Antibody variants against an Immunity protein 30 domain-containing protein

The target was an Immunity protein 30 domain-containing protein from Micromonosporaceae: METLLDLARTLASDQFGEQGLAEVRNIEQEFVEVVTFAPADEIVAVLHTVIDENWIGLPVWARNLAYRIACLQRPDDVALLREAATDLRNFGPDWNDIASAMKERAESLEKNQD

The starting Fv, with its heavy chain (HC) and light chain (LC) each numbered sequentially, was: VH: QVQLQESGPGLVKPSETLSLTCTVSGFMESKYQYHWVRQAPGKGLEWLGVIDVRGNPMYNTPFTSRLTISVDTSKNQFSLKLSSVTAADTAVYYCARGYKNVIEHWGQGTLVTVSS VL: EIVLTQSPDFQSVTPKEKVTITCRASQSVRTKLHWYQQKPDQSPKLLIKHASTLVSGIPSRFSGSGSGTDFTLTINSLEAEDAATYYCQQSAEMPATFGQGTKLEIK

This is the structural model for those sequences.
């Protein structure tokens, strides 16, 4: 099984969508399996690395899944929630509902402290 | 050497939508990123957003409510629509091609004036 | 967003002189800093990528240096055709941002 970074780089690569249907499904399935069990620190580091290499290469579904799994492990991490919301918002209005939900949760956590 | 050419109306009325198309010579390839950048007269460069051939755009945050970037790979074109324009949107608009987040090749630019 | 501040804003120079332009970032951009030349009524042209890599076809009198927050574009032995506005641009963090520009004129 490849590392999360290797899989994320493959999904973000310029050649990923040119492979056969079975190979595409295999890579996507491996990413889902590996990211699901990865620790949040690794997920965030991989996201930062891949986005730094190509801002838009990693598909929005993979970014959303990765951020959500990391946020699940760090449910009170306001900075992570805001990072995820900002990333999705920059993909345009089709993602605004999801991004706003993450931002609203971050704001709710800030209001409820102390 | 890739060539990029902007086209569209040079005059747009306030509150209307500015619409531009960039035609890319040769084929649009999946390894490249396709950018829009503008420059108000006598001012500096402002990055607006980027799209790839899969049709996934990213926008500079202040523009996310007004800006749509789209791609039509069958025509080797990508487009910009900026809604609700004001005089502040008067600028030369450039399309450009990037590789690994570096903008490498620019179109010649087209002036769009927003005026009544 | 990362703010890039160039210095000087304007410089009038004599041909064959050495010219130095600086770019300071509000936070580290590592080496993800690029330089563009824009001649009057023309589009920008990439000169230097990743702080110091000269783009193919650009004259060797151009060079770049720096990392982190402080970057320099150097033109050794300025030529008349180098009269232009120069911009730095960072790609370390979305959104891409540009410096305000440095205009070079020939005396």
């Amino acid at each position: 099984m490849e590392t999360l970074l290797d899989l994320a780089r493959t999904l973000a690569s310029d050649q990923f969508g040119e492979q056969g249907l079975a190979e595409v499904r295999n890579i996507e399935q491996e990413f889902v399996e590996v990211v699901t069990f990865a620790p949040a620190d690794e997920i965030v580091a991989v996201l930062h690395t891949v986005i730094d290499e190509n801002w838009i290469g990693l598909p929005v579904w993979a970014r959303n899944l990765a951020y959500r799994i990391a946020c699940l492990q760090r449910p009170d991490d306001v900075a992570l929630l805001r990072e995820a919301a900002t990333d999705l918002r920059n993909f345009g209005p089709d993602w605004n509902d999801i991004a706003s939900a993450m931002k609203e949760r971050a704001e709710s956590l800030e209001k409820n402290q102390d | 050497q890739v060539q990029l050419q902007e086209s569209g109306p040079g005059l747009v009325k306030p509150s209307e939508t500015l619409s531009l198309t960039c035609t890319v010579s040769g084929f649009m390839e999946s390894k490249y990123q396709y950018h829009w950048v503008r420059q108000a007269p006598g001012k500096g460069l402002e990055w607006l957003g980027v799209i790839d051939v899969r049709g996934n755009p990213m926008y500079n945050t202040p523009f996310t409510s007004r800006l749509t970037i789209s791609v039509d790979t069958s025509k080797n074109q990508f487009s910009l629509k900026l809604s609700s324009v004001t005089a502040a949107d008067t600028a030369v608009y450039y399309c450009a091609r990037g590789y690994k987040n570096v903008i490498e090749h620019w179109g010649q630019g087209t002036l769009v004036t927003v005026s009544s | 967003e990362i703010v890039l501040t160039q210095s000087p804003d304007f410089q009038s120079v004599t041909p064959k002189e050495k010219v130095t332009i600086t770019c300071r970032a509000s936070q580290s951009v590592r080496t993800k800093l690029h330089w563009y030349q824009q001649k009057p009524d023309q589009s920008p042209k990439l000169l230097i990528k990743h702080a110091s890599t000269l783009v193919s076809g650009i004259p060797s009198r151009f060079s770049g240096s720096g990392s982190g927050t402080d970057f320099t574009l150097t033109i050794n032995s300025l030529e008349a055709e180098d009269a232009a506005t120069y911009y730095c641009q960072q790609s370390a963090e979305m959104p891409a941002t540009f410096g305000q520009g440095t205009k070079l004129e020939i005396k």

All structures and effects on binding were predicted rather than measured, and they may be mistaken.

The first variant, HC N101K, was expected to hurt binding badly. In CDR-H3, the asparagine had hydrogen-bonded to the backbone of target Asp52 and Trp55 and rested against Asn54 and Trp55. With lysine, the complex could not be modelled reliably, perhaps because a long, charged side chain did not fit so close to the target backbone. The starting design was retained.

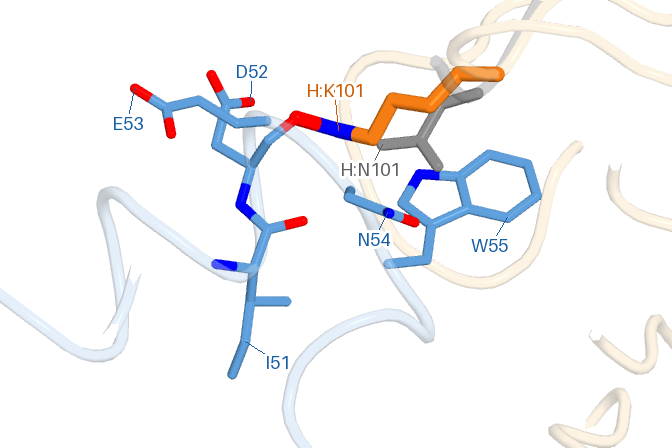
HC N101K near target Ile51 to Trp55, with the old side chain in gray, the new one in orange and target residues in blue. These views use one predicted model apiece and draw its polar contacts as dashes; the description keeps to bonds found in a majority of the models.

LC M94V, in CDR-L3, was expected to help, and this variant became the best design so far. Methionine had lain against target Trp55 and Asn90, whereas valine touched only Trp55, and HC Ser30 and Lys31 lost their packing with target Asp14. The contacts did not explain the gain, though a compact, less flexible side chain may have suited the tryptophan ring.

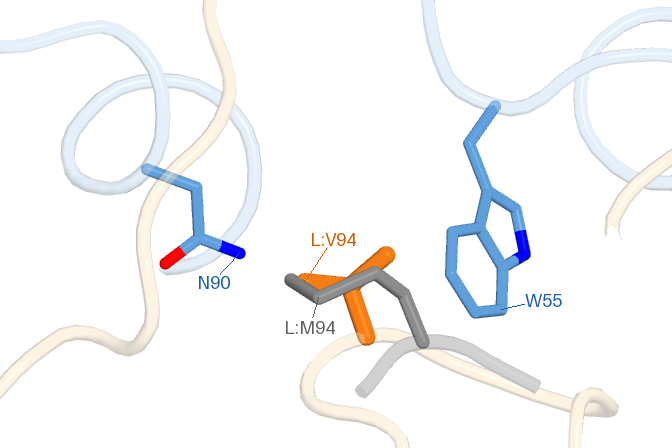
LC M94V beside target Trp55 and Asn90.

Together, HC D52I and HC N101D were expected to hurt, and the pair was dropped. HC Ile52 packed against target Ile56, as the aspartate had. HC Asp101, however, only grazed target Trp55, losing the asparagine's hydrogen bonds to the backbone of Ile51, Asp52 and Trp55. Aspartate cannot donate to backbone carbonyls, which made N101D the likelier cause, although this variant did not separate the edits.

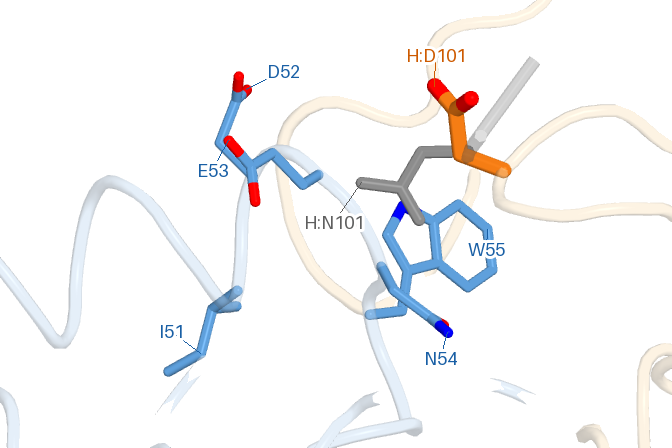
HC N101D with the target stretch from Ile51 to Trp55.

The CDR-H2 edits HC N56Q and HC P57R were expected to help, and both joined the best design so far. The asparagine had brushed target Ile56, and the longer glutamine also reached Leu58, Pro59 and Val60, all lightly. Arginine kept proline's faint contact with target Asn90 and Phe91 and added Ile56. Elsewhere, HC Ser30 and Lys31 regained contact with target Asp14, and HC Arg54 bonded to the backbone of target Ser13. Neither edit could be credited alone.

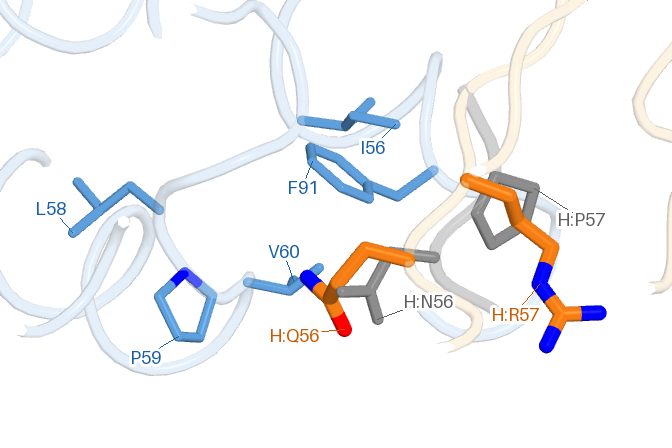
HC N56Q and P57R near target Ile56, Leu58, Pro59, Val60 and Phe91.

HC Y59V was expected to make little difference and was not kept. Valine lost the tyrosine's packing against target Gly92 but preserved the main-chain hydrogen bond with Asn90, which needs no aromatic ring. Hydrogen bonds to target Ser13 and Asp14 disappeared while HC Gln56 engaged target Leu58 and Pro59, possibly an even trade.

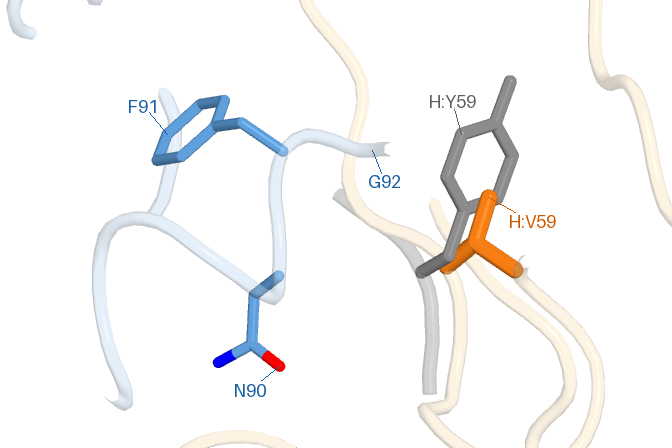
HC Y59V beside target Asn90, Phe91 and Gly92.

Combining HC I51F with HC Y59G was expected neither to help nor to hurt, so the best design so far stood. HC position 51 hardly reached target Ile56 with either side chain. Glycine gave up both the bond to target Asn90 and the contact with Gly92, while HC Gln33 and Gln56 gained hydrogen bonds to the target. The tyrosine again looked dispensable.

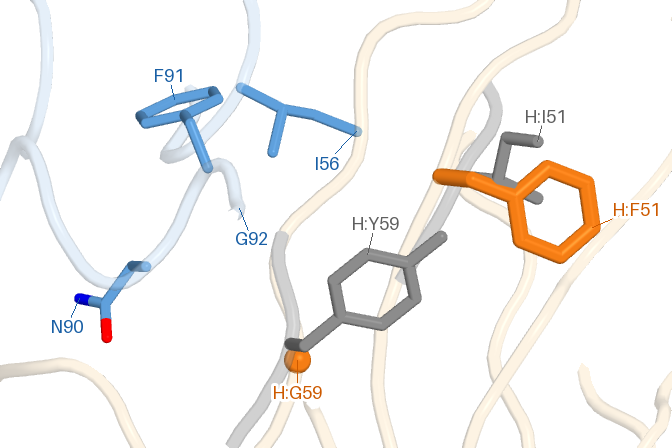
HC Y59G and I51F with target Ile56, Asn90, Phe91 and Gly92.

HC M58E was expected to hurt, and methionine stayed. It had nestled among target Trp55, Ile56, Asn90 and Phe91. Glutamate formed a salt bridge with target Arg63, but lost Trp55 and came close to the like charge of target Asp87. That repulsion, with the cost of placing a carboxylate among largely nonpolar groups, probably outweighed the new ion pair.

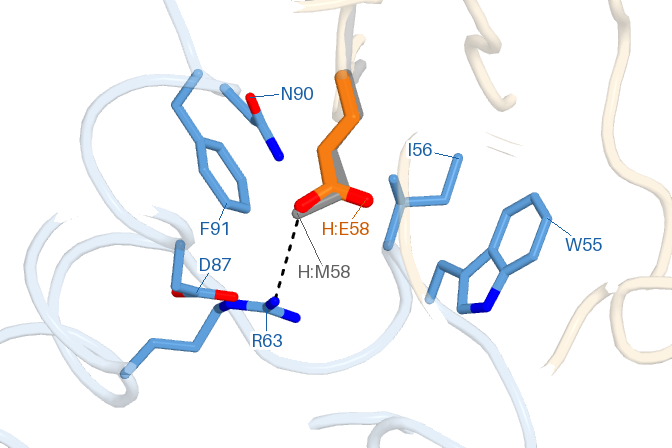
HC M58E among target Trp55, Ile56, Arg63, Asp87, Asn90 and Phe91.

In CDR-L3, LC S91P was expected to hurt and was set aside. Proline retained both the serine's packing and its main-chain hydrogen bond with target Trp55, so the local contacts offered no explanation. Its ring may have strained the loop or shifted the binder, since HC Ser30 and Lys31 lost their hydrogen bonds to target Asp14.

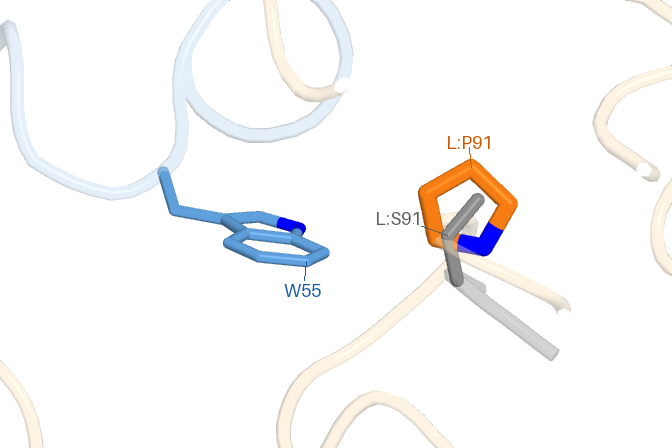
LC S91P next to target Trp55.

The next edit, HC V50Y, was expected to hurt severely and was discarded. Valine had sat against target Ile56, and with tyrosine no dependable binding arrangement emerged. Most likely the space had room for a small aliphatic group but not for a phenol ring.

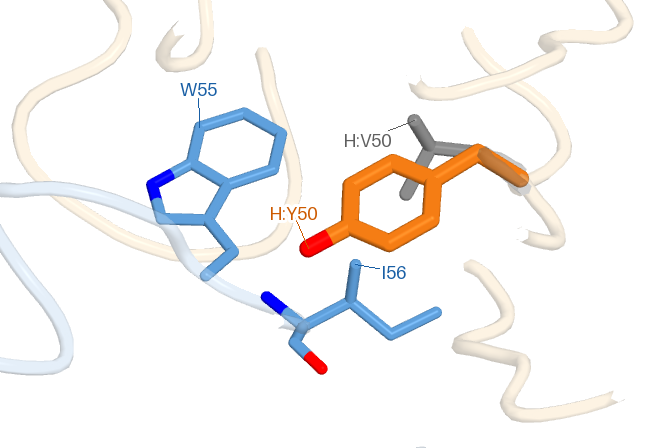
HC V50Y beside target Trp55 and Ile56.

Pairing HC R54Q with LC K32V was expected to hurt, and neither was carried forward. The arginine had hydrogen-bonded to the backbone of target Ser13 and Gly57, whereas glutamine merely skimmed Ser13 and Asp14. The lysine had formed a salt bridge with target Asp52, and valine made no lasting contact. Either loss could have been responsible.

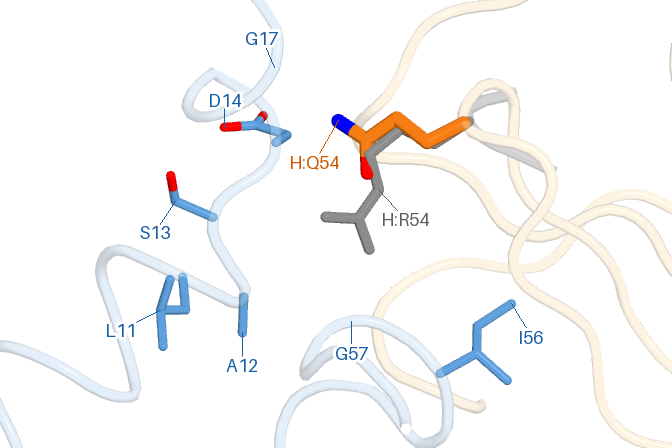
HC R54Q near target Ser13, Asp14, Ile56 and Gly57.

With HC S30V and HC Y59G, binding was expected to stay about level, and the pair was not adopted. Valine still touched target Asp14 but lacked the hydroxyl with which serine had bonded to it. Glycine lost target Gly92 yet this time held the main-chain bond with Asn90, and HC Gln56 picked up target Leu58 and Pro59. Neither original side chain seemed essential.

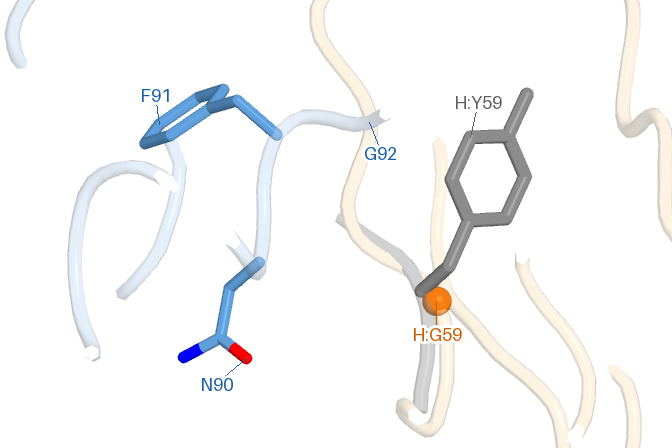
HC Y59G alongside target Asn90, Phe91 and Gly92.

On its own, HC D52I was expected to help, and it entered the best design so far. Both residues packed against target Ile56, but isoleucine offered a hydrocarbon surface in place of a charge, presumably a better match. HC Gln56 settled onto target Leu58 and Pro59, and HC Gln33 exchanged packing with target Ile56 for a hydrogen bond to Asn54, although CDR-H1 lost hydrogen bonds to target Asp14. This result also pointed to N101D as the harmful half of the earlier pair, with the caveat that the surrounding loop had since changed.

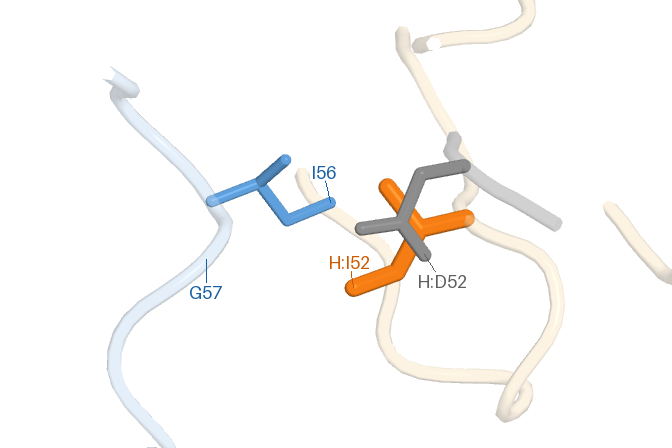
HC D52I beside target Ile56 and Gly57.

No real change was expected from LC V29I, and it was left out. Neither valine nor isoleucine made a persistent contact with the target from this CDR-L1 position, so the extra carbon apparently had little to act on.

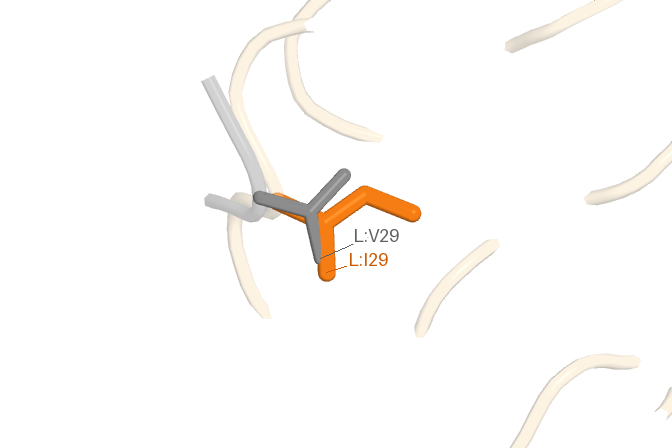
LC V29I, with no target residue close enough to be drawn.

HC R54N was expected to be roughly neutral, and arginine remained. Its hydrogen bond to the backbone of target Gly57 gave way to one from asparagine to target Asp14. A positive charge therefore seemed unnecessary here, which suggested, without proving, that LC K32V had contributed to the earlier setback with HC R54Q.

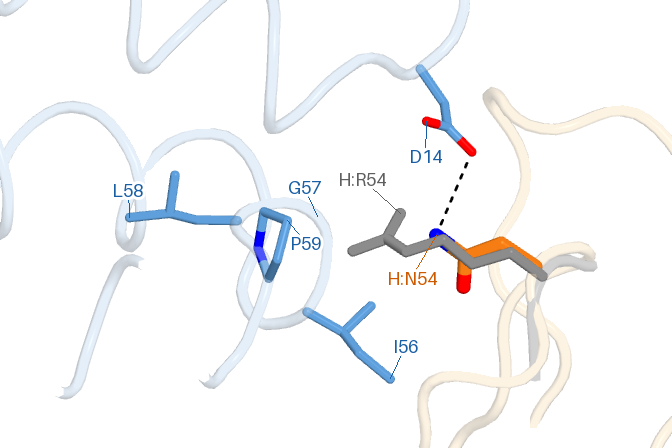
HC R54N with target Asp14 and Ile56 to Pro59.

HC Q56N together with LC T31K was expected to hurt, and both were rejected. By now HC Gln56 hydrogen-bonded to the backbone of target Ile56, Leu58 and Val60 and lay against Ile56, Pro59 and Phe91. Asparagine, shorter by a methylene, kept only the Ile56 contacts. LC position 31 had no stable partner on the target with either residue, so lost reach was the more plausible cause, though the edits were not tested apart.

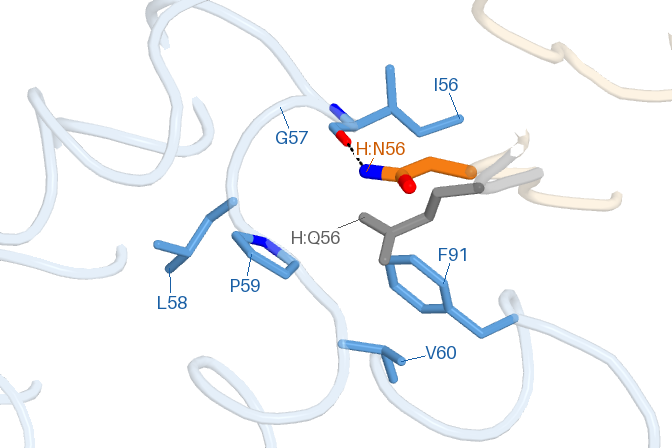
HC Q56N near target Ile56 to Val60 and Phe91.

The best design overall carried LC M94V with HC D52I, N56Q and P57R. It was predicted to bind far better than the start, through a confidently modelled interface.

Its sequence was: VH: QVQLQESGPGLVKPSETLSLTCTVSGFMESKYQYHWVRQAPGKGLEWLGVIIVRGQRMYNTPFTSRLTISVDTSKNQFSLKLSSVTAADTAVYYCARGYKNVIEHWGQGTLVTVSS VL: EIVLTQSPDFQSVTPKEKVTITCRASQSVRTKLHWYQQKPDQSPKLLIKHASTLVSGIPSRFSGSGSGTDFTLTINSLEAEDAATYYCQQSAEVPATFGQGTKLEIK

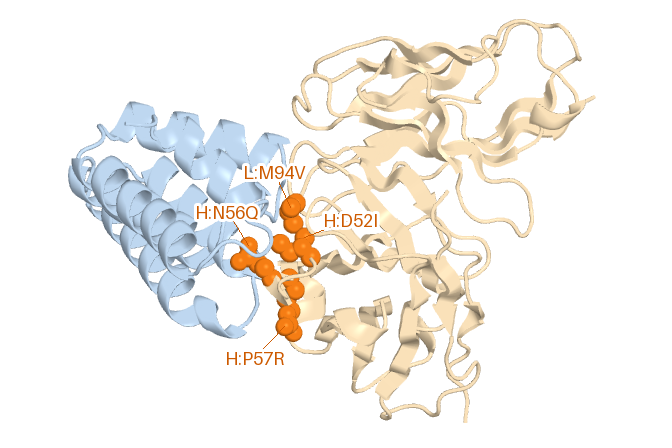
The whole final complex, with the target in pale blue, the binder in pale orange and the side chains that differ from the start as orange spheres.

Taken together, the predictions favored a close, nonpolar fit around target Trp55 and Ile56. HC Trp47 and LC Ser91, Val94 and Ala96 lined the tryptophan, HC Ile52 met the isoleucine, and HC Met58 spanned both while reaching target Asn90 and Phe91. Aliphatic side chains were preferred to acidic ones at HC positions 52 and 58, and compact valine was the better option at HC position 50 and LC position 94.

Around that core, the models favored neutral amides of the length needed to reach exposed target backbone: asparagine at HC position 101 and, less certainly, glutamine at HC position 56. LC Arg30 and Lys32 paired with target Asp52, and positive charge there appeared worth keeping. HC positions 30, 51 and 59 and LC position 29 tolerated the replacements tried, and HC position 54 accepted asparagine. The changes to avoid, on these predictions, were a charge of either sign at HC position 101, a bulky ring at HC position 50, an acid at HC position 58 and proline at LC position 91.